A phenylalanine on a loop of the target, an allene oxide cyclase barrel-like domain-containing protein from an Actinomycetes bacterium, marked the site occupied by an 83-residue minibinder. The binder's helix lay against this ring, while one of its strands paired with a neighbouring target strand. All structures and binding effects described here were computed, not measured.

Target sequence: MAISLALVTSSIAASAAANASQSTHAEVRTIVVRSVSTKVTVAKDTPPLQVFNTGDVLGVTDVLENVSRQFGRPAGAAVGSDRGSARQLADGTMRYTGTAVLPGGTVSISGVLGNAQSRLDVTGGTGAYQGVRGSLIVGDGMTPLNTYRLIFPIAA

Starting binder sequence: MKEPMRLYIFGEVEVEFGEYTYLVKPEVKESPEGPYLDIPVIVSRDGEELVRVVIKKPSGNLLFSLDELNEILSKAREAAEAA

The two are predicted to dock like this:
Amino acid sequence: MAISLALVTSSIAASAAANASQSTHAEVRTIVVRSVSTKVTVAKDTPPLQVFNTGDVLGVTDVLENVSRQFGRPAGAAVGSDRGSARQLADGTMRYTGTAVLPGGTVSISGVLGNAQSRLDVTGGTGAYQGVRGSLIVGDGMTPLNTYRLIFPIAA
Amino acid sequence: MKEPMRLYIFGEVEVEFGEYTYLVKPEVKESPEGPYLDIPVIVSRDGEELVRVVIKKPSGNLLFSLDELNEILSKAREAAEAA
């Protein structure tokens, strides 16, 4: 199944409020994948050692799998990956920065991850995702889905 | 309000922590008392397998707290160091 933008209904304006969007002409694309962790590396291990604790820095690599046909691939197919760095905070949440590699380019992400559904910021991209902004909704532990809501720059 | 992070592990995950690498693959099992997990862990160092252990979790829930992960990895490491 190819990626399609069926209808762009933009309400993304300035932050916070509903339709505080900067533009009603912005293209919005939603990409939903299942994120499957395949590797965790403890890049920084603060005392007590060999125990996940506050201040530890983890490198995390995930495979991104379709949950429906998209990118010309069926549900269940691997369509990308993400790799990032997560630092454990005092409250047990994690500060995350990372990059998703998707067909056509990359998407940059940063924010805070917790057990409940988390919203991270899309801070940019490359290739097909050049100049994107928006959000990544990371589902809770019962729904391990990544929902990218990508806001594309308006074409001149 | 944010809650402490938990990890959902439903496939094989490789964890590099200190000198050891842990290959962790939780498996849901059924019993008359309900589902539980067998958690095989292969501990290696410098590409050499040291030990294989199976750690049990008394629920079928593939959502792991950091405390649970610490316990799993610590038990596997202790087994490797005793071998």
């Amino acid at each position: 199944m190819a990626i399609s933008l069926a209808l762009v209904t933009s309400s993304i304006a300035a932050s916070a409020a509903a339709n505080a969007s900067q533009s009603t002409h912005a293209e919005v694309r939603t990409i939903v994948v299942r994120s499957v962790s395949t590797k965790v590396t403890v890049a920084k291990d603060t005392p007590p050692l060999q125990v996940f604790n506050t201040g530890d820095v983890l490198g995390v690599t995930d495979v991104l799998e379709n949950v429906s046909r998209q990118f010309g691939r069926p549900a269940g197919a691997a369509v990308g990956s993400d790799r990032g760095s997560a630092r454990q905070l005092a409250d047990g949440t994690m500060r995350y920065t990372g990059t998703a590699v998707l067909p056509g380019g990359t998407v940059s992400i940063s924010g805070v991850l917790g057990n409940a559904q988390s919203r991270l910021d899309v801070t940019g991209g490359t290739g097909a995702y050049q100049g994107v902004r928006g959000s990544l909704i990371v589902g809770d532990g019962m729904t391990p889905l990544n929902t990218y809501r990508l806001i594309f720059p308006i074409a001149a | 309000m944010k809650e402490p992070m938990r990890l959902y592990i439903f496939g094989e995950v490789e964890v590099e922590f200190g000198e050891y690498t842990y290959l962790v693959k939780p498996e849901v099992k059924e019993s008359p008392e309900g589902p539980y997990l067998d958690i095989p862990v292969i501990v290696s160092r410098d590409g050499e397998e040291l030990v294989r252990v199976v750690i049990k979790k008394p629920s079928g829930n593939l959502l792991f707290s950091l405390d649970e992960l610490n316990e799993i990895l610590s038990k596997a490491r202790e087994a490797a160091e005793a071998a």

The first variant combined the binder changes F17H and R77T and ranked worse than the start. F17 had rested against target V42, D45, Q50, V51 and F52. Histidine kept V42 and V51 and hydrogen-bonded to D45, while T77 lost the arginine's contact with target Q50 and the pose shifted. Thinner packing around this loop may explain the result.

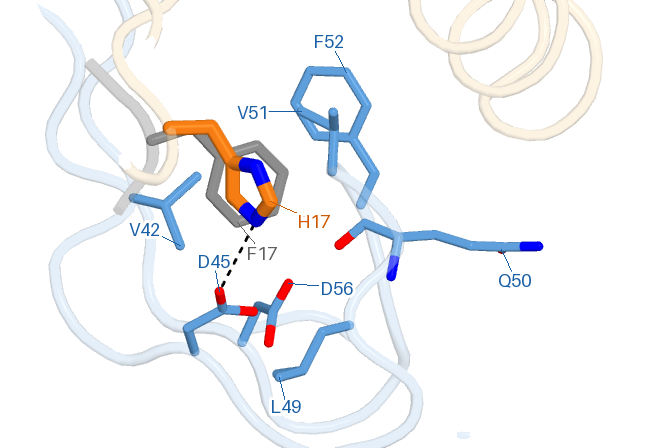
F17H is shown near target V42, D45, Q50, V51 and F52, with the old side chain gray, the new one orange and target residues blue. Each close-up shows one of several predicted models, with close polar atoms joined by dashes; only those that persist from model to model count as bonds in the text.

With E3S, predicted affinity rose, and this variant became the best design so far. Serine gave up the glutamate's hydrogen bonds and packing with target N115. The binder settled differently, bringing its P4, M5 and L7 against target M94, A86 and S37, respectively, so the benefit may have been indirect.

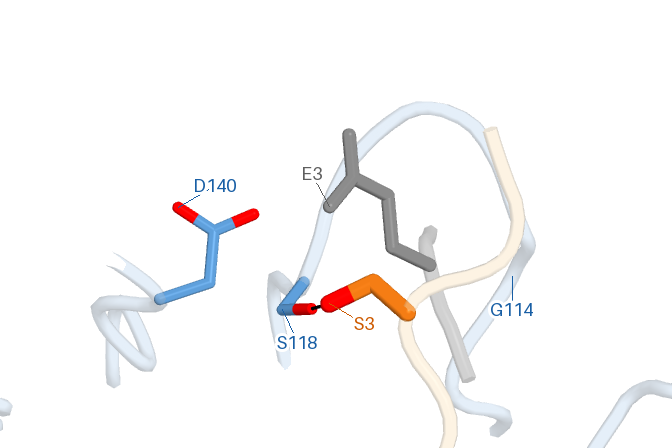
E3S is shown near target G114, S118 and D140, with the old binder laid onto the new pose.

K2E left the ranking essentially unchanged and was not kept. Lysine had only grazed target G92 and N115, and glutamate only grazed N115, suggesting that charge mattered little here.

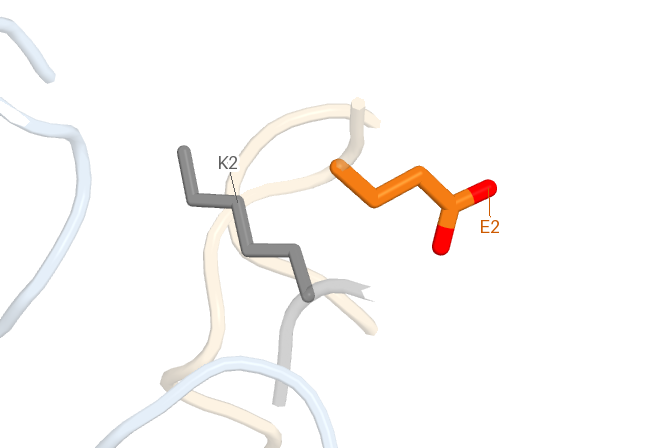
K2E is shown with the old binder laid onto the new pose and no target residue close enough to draw.

Together, L7K and L66Q were predicted to destabilize the complex. K7 lost the leucine's contact with target S37. L66 had nestled against target F52, L58 and M94, whereas Q66, in a shifted pose, packed only against F52 and hydrogen-bonded to its backbone and to Q88. The polar contacts apparently did not repay the loss of two leucines.

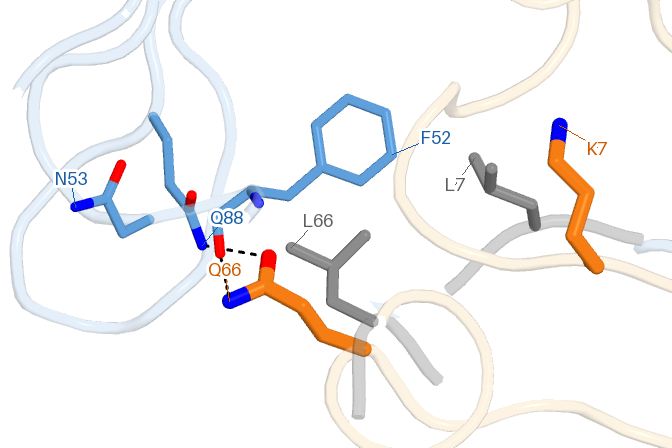
L66Q and L7K are shown with target F52, N53 and Q88, with the old binder laid onto the new pose.

The variant with E14M and R77N ranked worse. M14 preserved the backbone pairing with target T38 and V40 and added packing against K39, but the shorter N77 scarcely reached target Q50, whose backbone the arginine had hydrogen-bonded. The pose also moved. Both variants that replaced R77 fared worse, although neither isolated it.

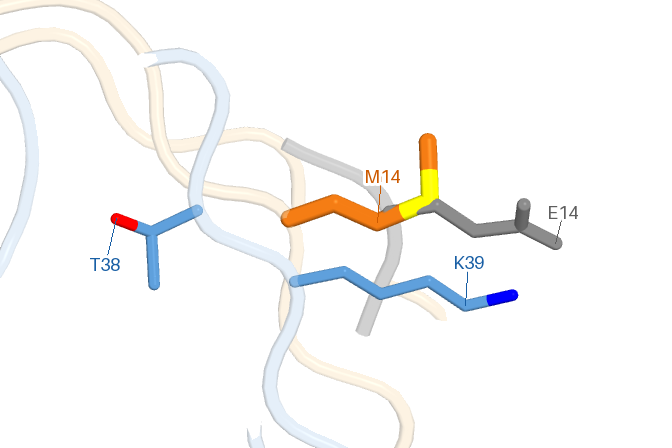
E14M is shown beside target T38 and K39.

F10N with Y20R was expected to help, and both changes were carried forward. Before and after, binder position 10 only brushed target V36, and position 20 only brushed target Q50. Elsewhere, the binder's Y22 and F17 backbone gained hydrogen bonds to Q50, but the changed residues' own contacts did not explain the improvement.

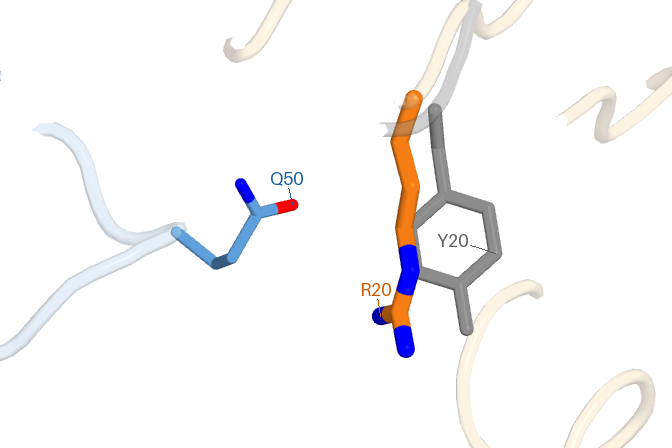
Y20R is shown beside target Q50.

Y8Q made predicted affinity fall sharply. On the binder's first strand, tyrosine had covered target R34, V36 and P144. Glutamine retained the backbone hydrogen bond with target S37 but none of that packing, which suggested that this surface favored a broad aromatic ring.

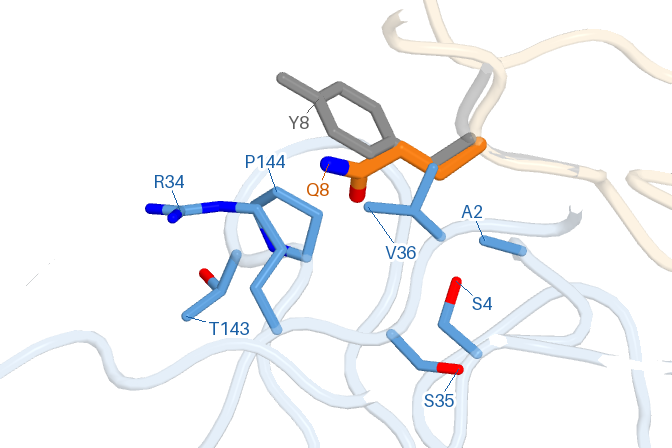
Y8Q is shown near target R34, V36, T143 and P144.

N10P and N70Q together ranked level with the best design so far and were not adopted. Proline made firmer contact with target V36. On the helix, Q70 kept the packing with target V51 and the hydrogen bond to the F52 backbone but no longer packed against F52. The effects may have been small or may have cancelled.

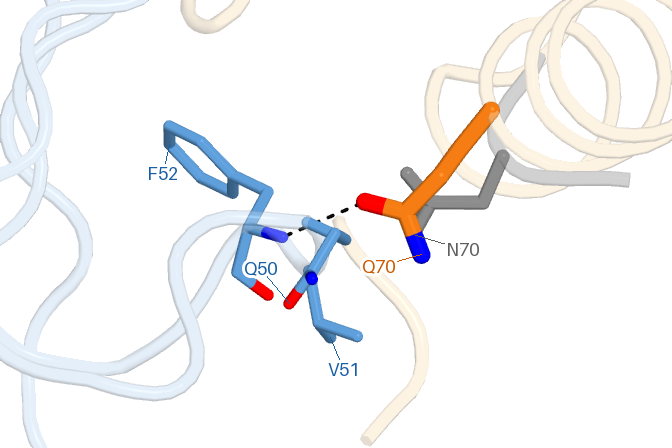
N70Q is shown beside target Q50, V51 and F52.

K2N made no appreciable difference to predicted affinity and was set aside. Neither residue held a steady contact with the target. The hydrogen bonds from binder F17 and Y22 to target Q50 disappeared, so they probably contributed little.

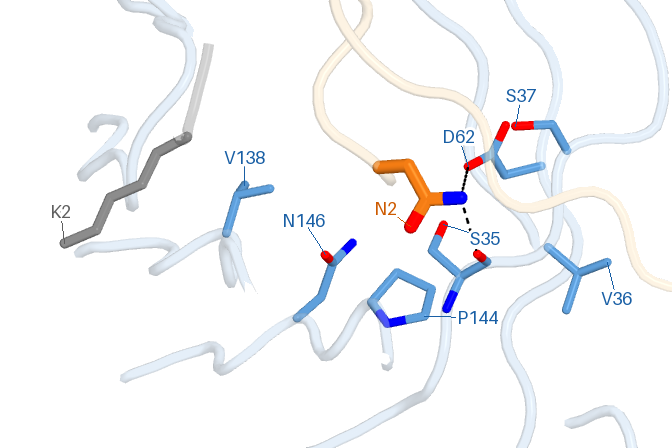
K2N is shown near target S35, V36, S37 and P144, with the old binder laid onto the new pose.

P4Y was predicted to stabilize the complex and joined the best design so far. Proline had touched target M94, whereas tyrosine lay across target G92, T93, G114 and N115 and formed a backbone hydrogen bond with G92. Glycines leave room for a flat ring to approach the main chain, and replacing proline frees a backbone amide. Either could have contributed.

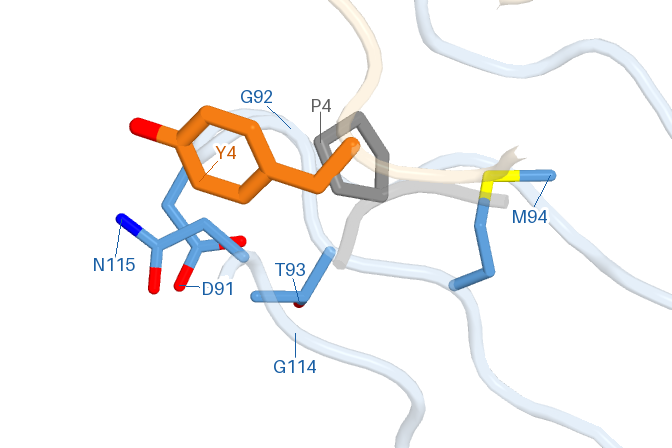
P4Y is shown among target G92, T93, M94, G114 and N115.

N70T ranked far worse. Threonine still touched target V51 and hydrogen-bonded to the F52 backbone, but lost the packing against F52. Q70 had lost that too, in a variant with no net penalty, so this was an incomplete explanation. A β-branched residue may have suited the helix poorly, and distant contacts from binder Y4, L7 and Y8 also lapsed.

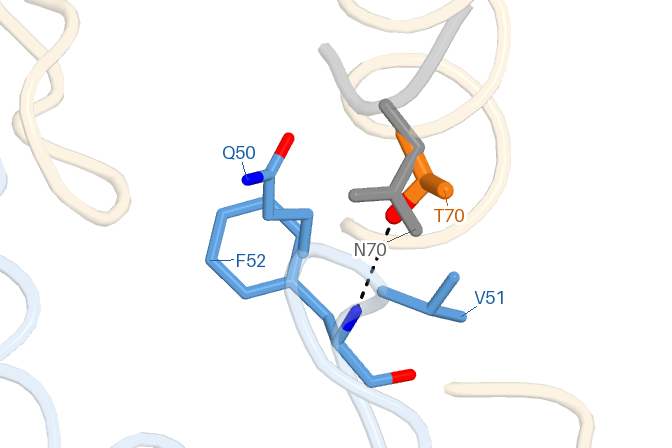
N70T is shown beside target Q50, V51 and F52.

E16W was expected to hurt binding severely. Glutamate had formed a salt bridge with target K39 and a hydrogen bond to T41, while its backbone paired with V40 and V42. The variant could not be placed reliably, so its contacts were unknown, but a bulky, neutral tryptophan could not have supplied the salt bridge.

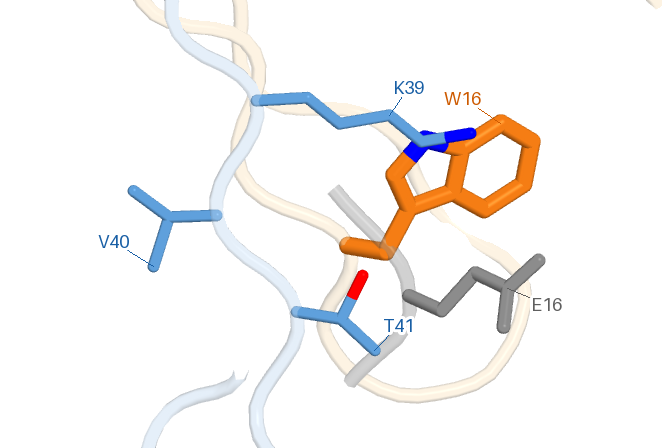
E16W is shown beside target K39, V40 and T41.

When N61F and L63I were combined, predicted affinity fell steeply. Both original residues had leaned on target M142, and L63 also on P144. No dependable pose emerged for the variant. The larger ring or the altered branching may have fitted this target loop badly, but their effects could not be separated.

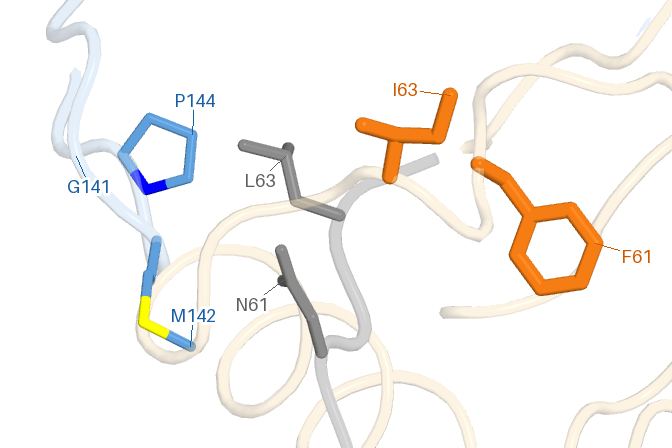
L63I and N61F are shown near target G141, M142 and P144, with the variant laid onto the earlier design's pose.

Y4K was predicted to destabilize the complex strongly. Lysine kept the backbone hydrogen bond with target G92 and the contacts with G92, T93 and G114, but lost N115. Binder M5, L7 and Y8 also shed contacts, although R6 gained a salt bridge with target D140. The earlier benefit of tyrosine thus probably depended on its ring, beyond the removal of proline.

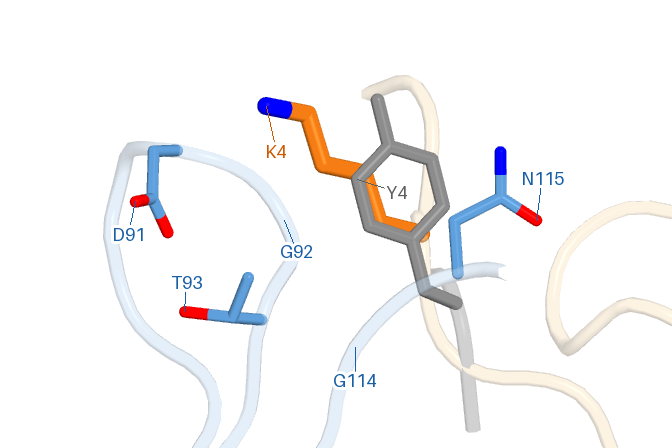
Y4K is shown among target G92, T93, G114 and N115.

N10I ranked worse than the best design so far. Isoleucine packed against target V36, which asparagine had hardly reached, and binder L7 gained contact with target V40. These added contacts did not account for the decline, though asparagine may have suited the shape of the binder's loop better.

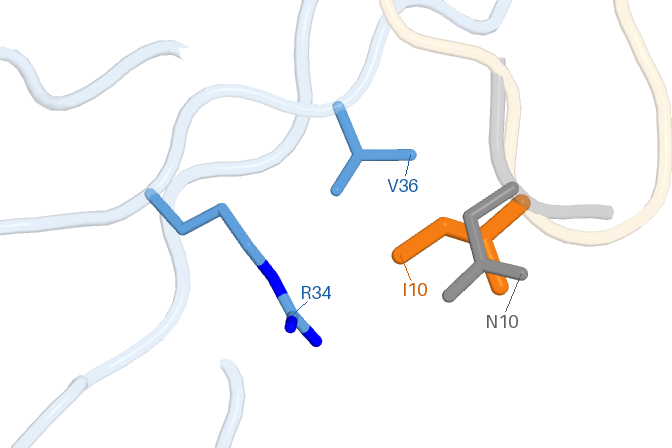
N10I is shown beside target R34 and V36.

Y8S with E14W produced a large fall in predicted affinity. Serine lost the tyrosine's packing against target R34, V36 and T143 and its backbone hydrogen bond with S37. W14, like the glutamate, paired with target T38 and V40 and touched K39. Given the result for Y8Q, loss of the ring was the likelier cause.

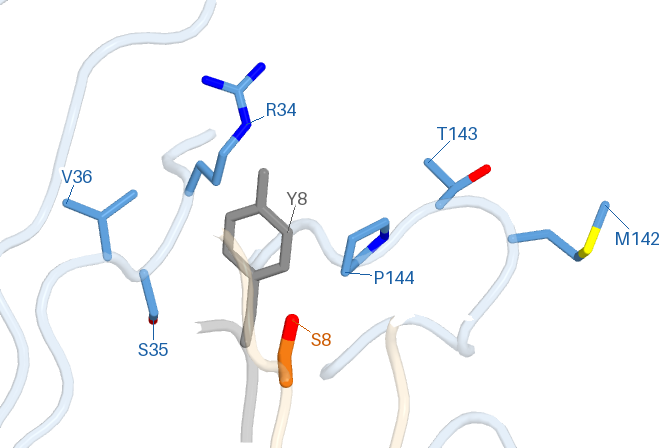
Y8S is shown near target R34, V36, T143 and P144.

The best design overall carried E3S, P4Y, F10N and Y20R. It ranked far better than the start, and its interface was predicted with confidence.

Final binder sequence: MKSYMRLYINGEVEVEFGERTYLVKPEVKESPEGPYLDIPVIVSRDGEELVRVVIKKPSGNLLFSLDELNEILSKAREAAEAA

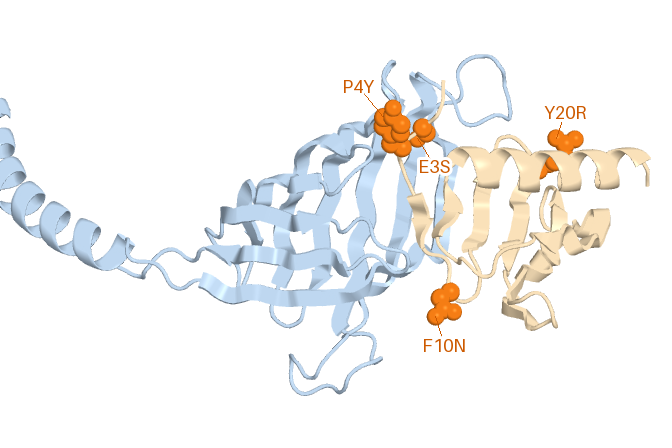
The whole final complex is shown with the target pale blue, the binder pale orange and the side chains that differ from the start as orange spheres.

Against this target, the predictions favored a binder strand paired with target T38 to V42, with glutamate at binder position 16 to meet target K39 and T41. They also favored two binder tyrosines, Y4 across target G92, T93, G114 and N115, and Y8 over target R34 and V36. Around target F52, the preferred design placed hydrophobic F17, L66, L69 and L73, with N70 hydrogen-bonded to the target backbone and R77 reaching target Q50, while binder N61 and L63 met target M142. Support for F17, N61, L63, L66 and R77 came from paired changes, and for L69 and L73 from contacts alone. Small polar residues suited binder positions 3 and 10, and position 2 tolerated both replacements tried.

The predictions disfavored trading either tyrosine for a nonaromatic polar residue, as well as tryptophan at binder position 16, threonine at 70 and isoleucine at 10. Variants that exchanged hydrophobic packing near target F52 for new hydrogen bonds also ranked worse.